Q: Which surface of peptide methionine sulfoxide reductase MsrB does this 73-residue minibinder cover?

The target sequence is MTYRVNKTDEQWRAELSPEQYAVLRQAGTERAWTGELLDEHRAGLYTCAACGAELFRSGTKFDSHCGWPSFYESVRPEAVELIEDTSHGMVRTEVRCANCGSHLGHVFPDGFGTPTGDRYCMNSLSLSFAPEEPAS

The starting design is NKMLDELEKKFLKYVKKAKKTEDFKESNLYHAIAQEYARYMNIYKAVPPSERKEIYEKGNKVVDKALEKFDKQ

Modelled complex:
Amino acid sequence: MTYRVNKTDEQWRAELSPEQYAVLRQAGTERAWTGELLDEHRAGLYTCAACGAELFRSGTKFDSHCGWPSFYESVRPEAVELIEDTSHGMVRTEVRCANCGSHLGHVFPDGFGTPTGDRYCMNSLSLSFAPEEPAS
Amino acid sequence: NKMLDELEKKFLKYVKKAKKTEDFKESNLYHAIAQEYARYMNIYKAVPPSERKEIYEKGNKVVDKALEKFDKQ
């Protein structure tokens, strides 16, 4: 078993909405500018919608103007798994949750002007958001 | 800037195609194409002016091949 969280397809289908399953388990992409987290700007933590693992902090989120939530860095290098994706005759880098193997999106080395030079282009359907309590 | 405007038009075209398409495979292709145009727009803006035509042509070539591959399935 490669991941800490392993479930059958039947278990995933029972726990996830059909839209979440298509993205997280079948590597679908949510439609641009439709994701709930695109315009999320509060301080907090983004976790895997499938397994709850910590993935991105709000402080690394930036506006890429590409229609999907974008981050320049995961919480830790080992939080994500990076896999070469040659589907459609293109060469992209798929990002998976390292804890459960769910598809999150793709990372591009085109984040010019960010601290890392990376643009993690993530699906809102792959993430949950836990807001930090506001400081007074 | 005519080439950057064309990349943006193509990006938005494939975003729109993906929204209209109910077929899972077609939708995934159109989203992948939109993401590639977004990538090439970012690269285009970051390279020296002397390299911009090459970046523009590369982006179109990658997408043309993806469309040809899909049509052969």

A: Mostly loops, with a few strand residues between them. The binder's first helix lies against target Arg31, Ala32 and Trp33. Its second helix runs from target Gln26 and Gly28, past His88, Met90, Arg92, Trp68 and Phe108, to Asp110 and Phe112. All structures and binding effects here are computed, and only experiments could confirm them.

Q: Each round changes one binder residue in the template, meaning the best design so far. Binder Ile33, in the second helix, rests on target Met90. What does p.Ile33Leu do?

A: Computed binding is about the same, so the template stays. Leucine also meets Met90, while binder Val62 and Ala66 gain contact with that methionine and binder Ala32 loses it. Either hydrophobic isomer seems to serve.

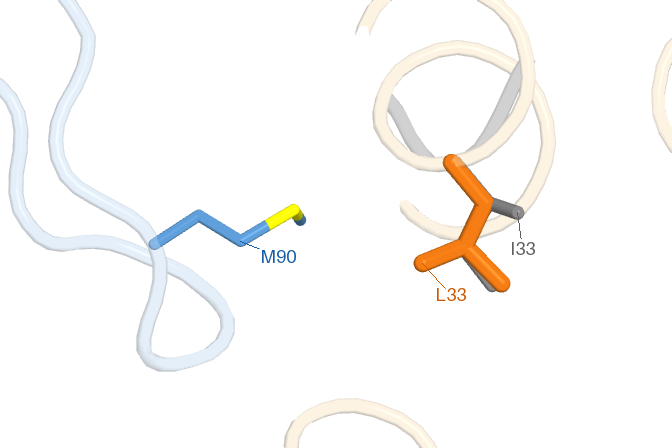
The p.Ile33Leu substitution beside target Met90, with the old side chain in gray, the new one in orange and target residues in blue. The close-ups each come from a single predicted structure, whose polar contacts are dashed; some don't hold up in repeat predictions, and the text doesn't count them.

Q: Binder Glu36, one turn along, also lies against target Met90. What about p.Glu36Phe?

A: It is predicted to weaken binding and is dropped. The ring reaches target Val91 and Arg92 as well as Met90, so touching more residues is no guarantee of a better fit. Losing a negative charge near Arg92 may be the cost.

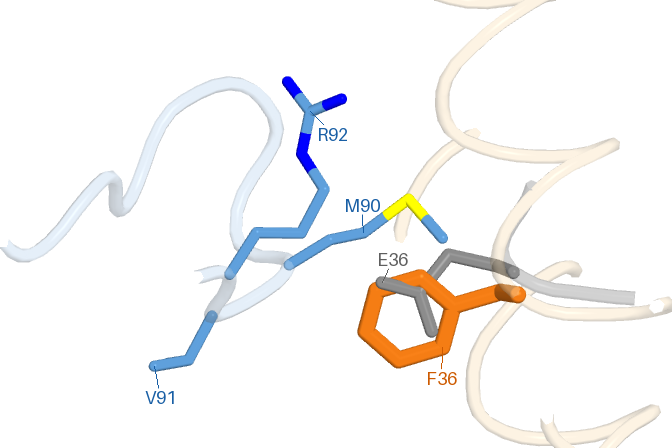
The p.Glu36Phe substitution with target Met90, Val91 and Arg92.

Q: Binder Asn28, early in the second helix, only grazes target Ala27, Gly28, Thr29 and His88. How does p.Asn28Leu fare?

A: Predicted affinity is lower, and asparagine stays. Leucine settles against target Gly28, but binder Phe24 leaves target Gln26, and binder His31 loses its hydrogen bond to the backbone of target Thr29. A compact polar group probably suits this stretch of loop better.

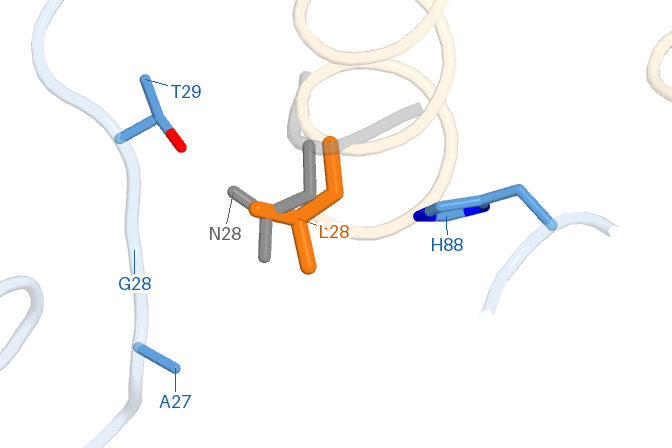
The p.Asn28Leu substitution with target Ala27, Gly28, Thr29 and His88.

Q: At the far end of that helix, binder Ala46 touches target Phe112. What follows from p.Ala46Asn?

A: Computed binding hardly moves, so the template is unchanged. Asparagine keeps the Phe112 contact, which suggests this edge has room for a somewhat larger, polar group.

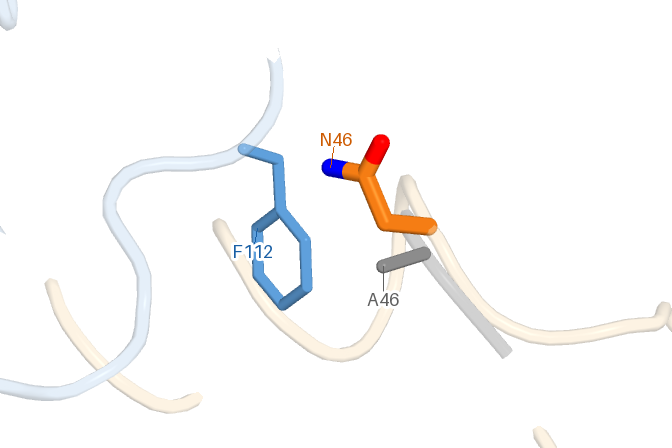
The p.Ala46Asn substitution beside target Phe112.

Q: Binder Lys69, in the third helix, brushes target His88 and Gly89. What is the effect of p.Lys69Arg?

A: Predicted affinity stays level, and lysine is retained. Arginine lies more fully against both residues, while binder Ala32 loses touch with target Met90. The extra contact brings no evident net benefit.

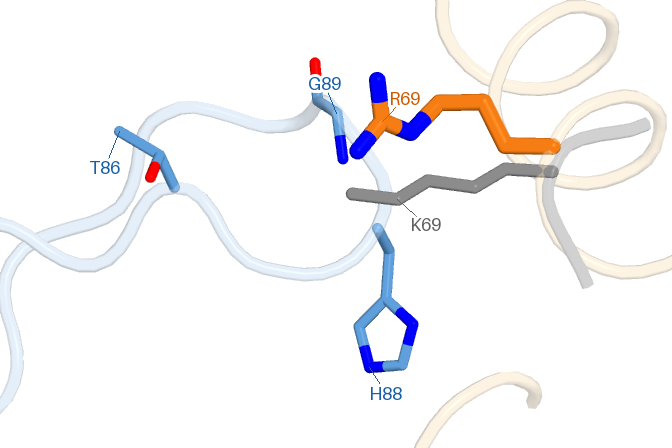
The p.Lys69Arg substitution with target Thr86, His88 and Gly89.

Q: Binder Ala32 sits in the second helix against target Met90. What happens with p.Ala32Trp?

A: Computed binding goes down sharply, and the variant is discarded. The prediction yields no reliable binding arrangement, so new contacts cannot be described. An indole is probably too large for a spot where a methyl group already reaches the target.

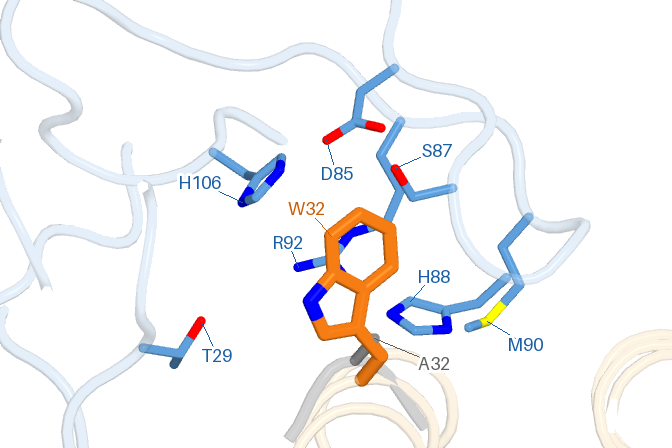
The p.Ala32Trp substitution with target Thr29, Asp85, Ser87, His88, Met90, Arg92 and His106.

Q: Back at binder Asn28, with its light contacts to target Ala27, Gly28, Thr29 and His88, what does p.Asn28Gly give?

A: It is predicted to impair binding, so asparagine remains. Glycine keeps only a faint contact with His88, although binder Ala66 now meets target Met90. Like leucine, glycine lacks the polar amide, which may be what matters here. It also tends to destabilize helices.

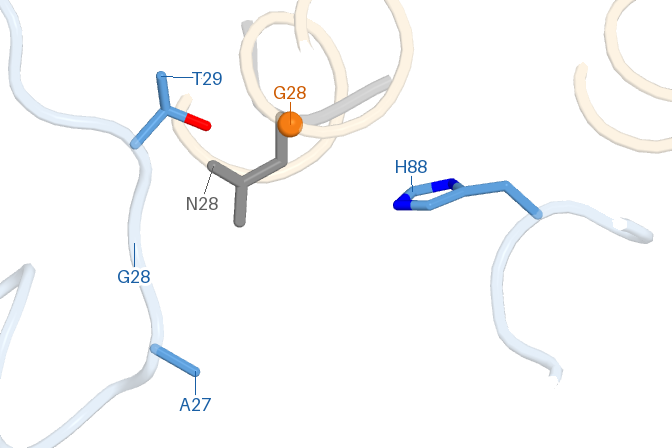
The p.Asn28Gly substitution with target Ala27, Gly28, Thr29 and His88.

Q: Its neighbour, binder Leu29, leans on target His88. What about p.Leu29Phe?

A: Computed binding goes up, and this variant becomes the template. Phenylalanine keeps the His88 contact, and an aromatic ring plausibly makes a better partner for the imidazole. The surroundings shift too: binder Ala66 replaces binder Ala32 against target Met90, and binder His31 loses its hydrogen bond to the backbone of target Thr29.

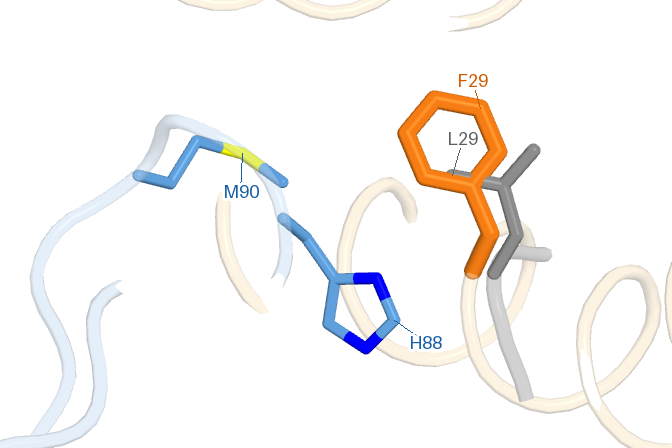
The p.Leu29Phe substitution with target His88 and Met90.

Q: Binder Gln35, midway along the second helix, contacts target Trp68 and Phe108 and hydrogen-bonds to target Arg92. How does p.Gln35Ile compare?

A: Predicted affinity is far lower, so glutamine stays. Isoleucine still touches both aromatic residues but cannot make the hydrogen bond. Despite those hydrophobic neighbours, the position appears to need a polar tip for Arg92.

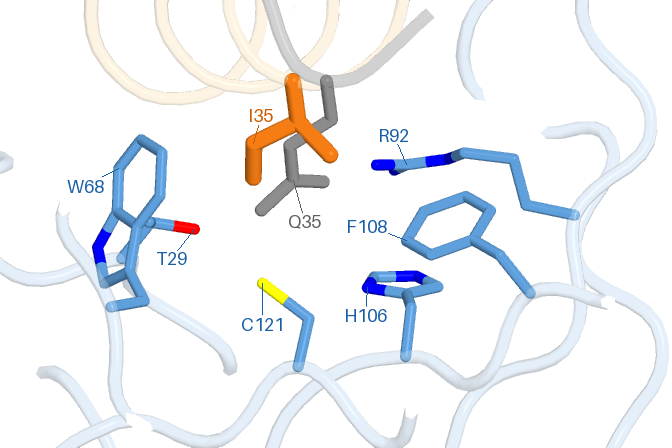
The p.Gln35Ile substitution with target Thr29, Trp68, Arg92, His106, Phe108 and Cys121.

Q: In the first helix, binder Val15 nestles against target Ala32 and Trp33. What does p.Val15Ala do?

A: It is predicted to weaken binding greatly and is set aside. Alanine holds no consistent contact with the target, and binder Leu12 also comes away from Trp33. Valine's branched side chain likely anchors this helix against the tryptophan.

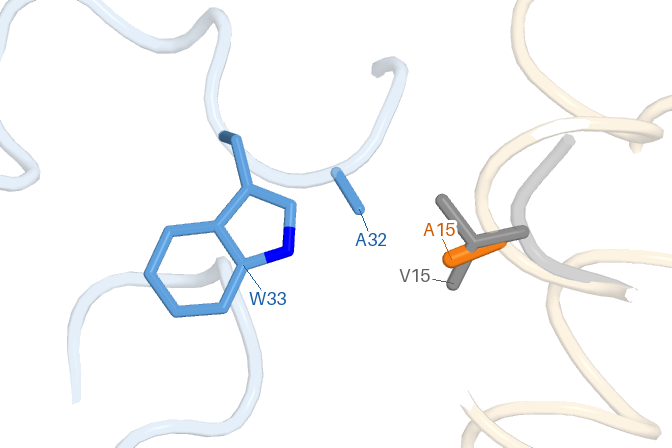
The p.Val15Ala substitution with target Ala32 and Trp33.

Q: Binder Ile43, late in the second helix, lies against target Phe112. What comes of p.Ile43Gln?

A: Little changes in computed binding, and the template keeps isoleucine. Glutamine reaches Phe112 too. As at binder position 46, this contact seems to tolerate a polar side chain.

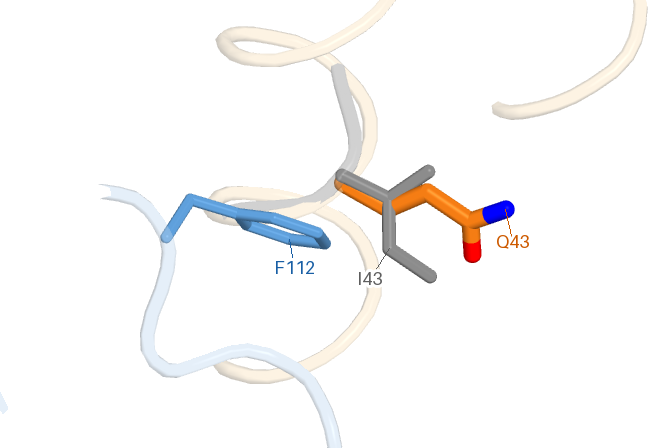
The p.Ile43Gln substitution beside target Phe112.

Q: Binder Leu12, in the first helix, touches target Trp33. What about p.Leu12Gln?

A: Predicted affinity is much the same, so leucine stays. Glutamine only skims Trp33, with no evident penalty. Binder Leu12 therefore looks less important than binder Val15, although they share that tryptophan.

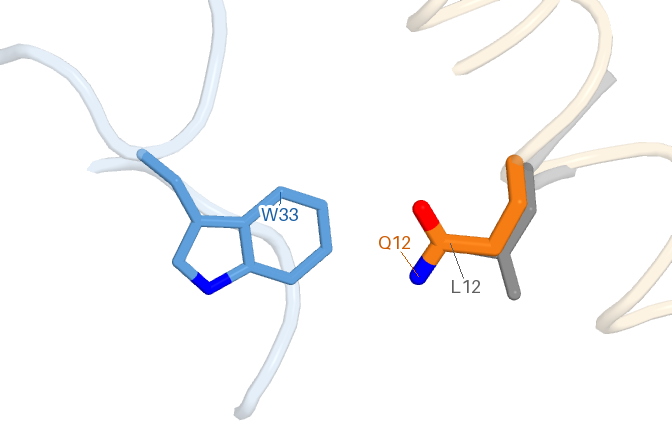
The p.Leu12Gln substitution beside target Trp33.

Q: Binder Ala18, further along the first helix, has no consistent contact with the target. How does p.Ala18Ile fare?

A: Computed binding goes down steeply, and alanine is kept. Isoleucine reaches target Trp68, but the interface rearranges. Binder Gln35 switches its hydrogen bond from target Arg92 to target Arg119, while binder His31 and Ala32 engage Arg92 instead. Binder His31 leaves target Arg31, and binder Asn28 loses the hydrogen bond that, in this template, it makes to the backbone of target Thr29. The added bulk probably pushes the helices out of their preferred position.

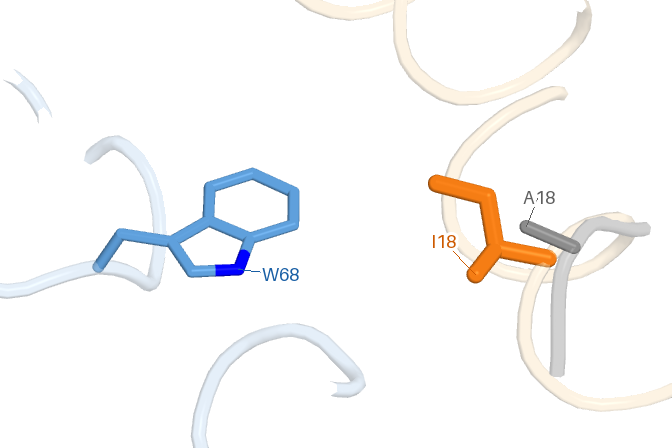
The p.Ala18Ile substitution beside target Trp68.

Q: Besides that bond to target Thr29, binder Asn28 now rests on target Gly28. What does p.Asn28Phe give?

A: It is predicted to impair binding severely and is not adopted. No dependable placement on the target emerges. Phenylalanine may crowd the loop, and like leucine and glycine it has no side-chain hydrogen bond to offer. Together the variants point to asparagine's combination of modest size and polarity.

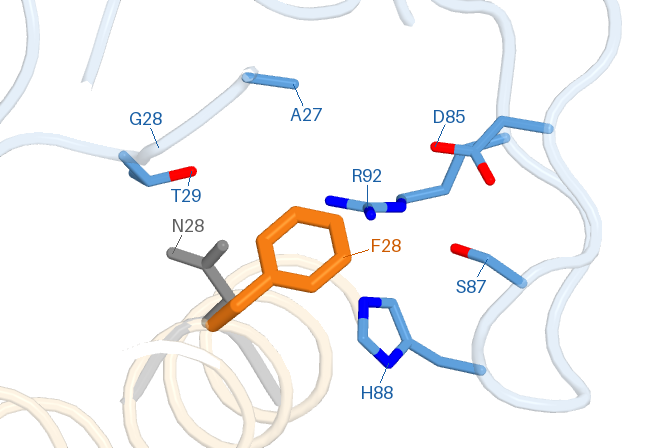
The p.Asn28Phe variant laid onto the earlier design's pose, with target Ala27, Gly28, Thr29, Asp85, Ser87, His88 and Arg92.

Q: Binder Lys19, near the end of the first helix, lies against target Arg31 and hydrogen-bonds to it through its own backbone. It also bonds to the backbone of target Ala32. What happens with p.Lys19Met?

A: Predicted affinity is lower, so lysine remains. Methionine preserves the interactions with Arg31 but loses the bond to Ala32. It resembles lysine's hydrocarbon stem, so the missing amino group is a likely cause.

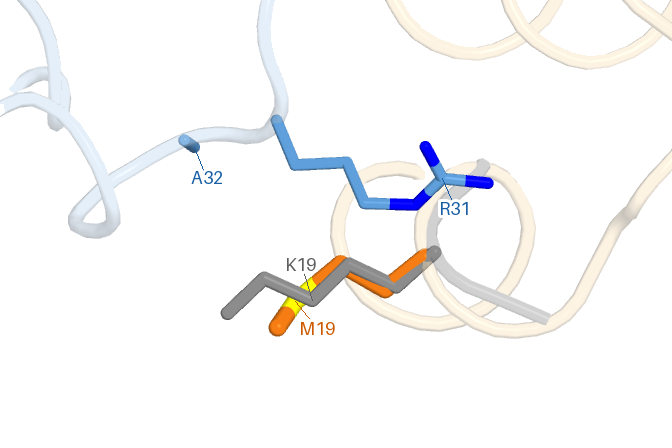
The p.Lys19Met substitution with target Arg31 and Ala32.

Q: Binder Arg39, in the second helix, contacts target Phe108. What is the effect of p.Arg39Ser?

A: It is predicted to strengthen binding and joins Phe29 in the template. Serine still touches Phe108 and adds a hydrogen bond to target Asp110. A short hydroxyl seems well placed for that carboxylate, and removing a positive charge near target Arg119 may also help.

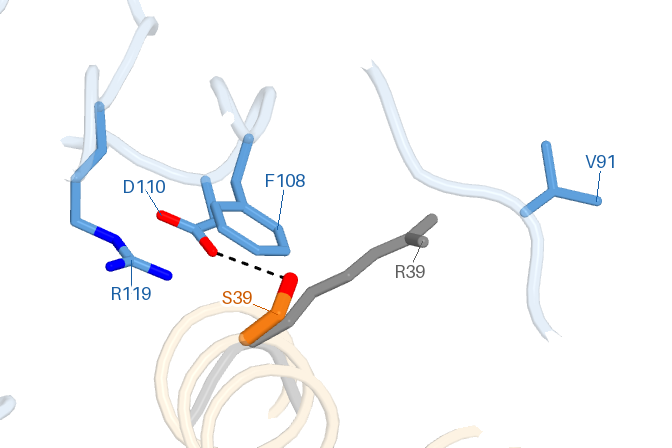
The p.Arg39Ser substitution with target Val91, Phe108, Asp110 and Arg119.

Q: Binder His31, in the second helix, now sits against target Thr29, Arg31 and Trp68. What about p.His31Leu?

A: Computed binding goes up, and the substitution is carried into the template. Leucine meets the same target residues, while binder Lys19 loses its bond to the backbone of target Ala32. The contacts alone do not explain the gain. Histidine's hydrogen bond to Thr29 was already gone, so a nonpolar side chain may simply fit better beside Trp68.

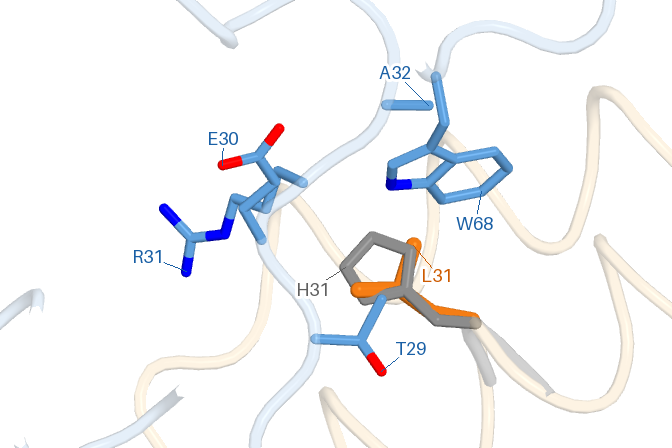
The p.His31Leu substitution with target Thr29, Glu30, Arg31, Ala32 and Trp68.

Q: Which design is best overall?

A: The one combining p.Leu29Phe, p.Arg39Ser and p.His31Leu. Its predicted affinity is far higher than that of the starting design, and its interface is modelled with confidence.

Its sequence is NKMLDELEKKFLKYVKKAKKTEDFKESNFYLAIAQEYASYMNIYKAVPPSERKEIYEKGNKVVDKALEKFDKQ

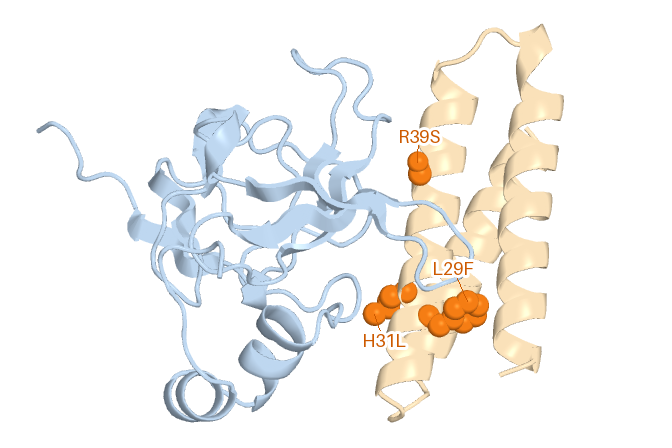
The whole final complex, with the target in pale blue, the binder in pale orange and the side chains that differ from the start as orange spheres.

Q: What does this target want from a binder?

A: The predictions favor hydrophobic side chains at particular spots: binder Val15 against target Ala32 and Trp33, an aromatic ring at binder position 29 against target His88, and leucine at binder position 31 beside target Trp68. They also favor well-placed polar groups, with binder Asn28 bonding to the backbone of target Thr29, binder Gln35 to target Arg92, and binder Ser39 to target Asp110. Binder Glu36 and Lys19 fare better than the nonpolar replacements tried, while binder positions 12, 33, 43, 46 and 69 each tolerate the alternative tested.

The predictions argue against adding bulk at binder Ala18 or Ala32, shrinking binder Val15, or removing the amides of binder Asn28 and Gln35, even where the replacement touches the target.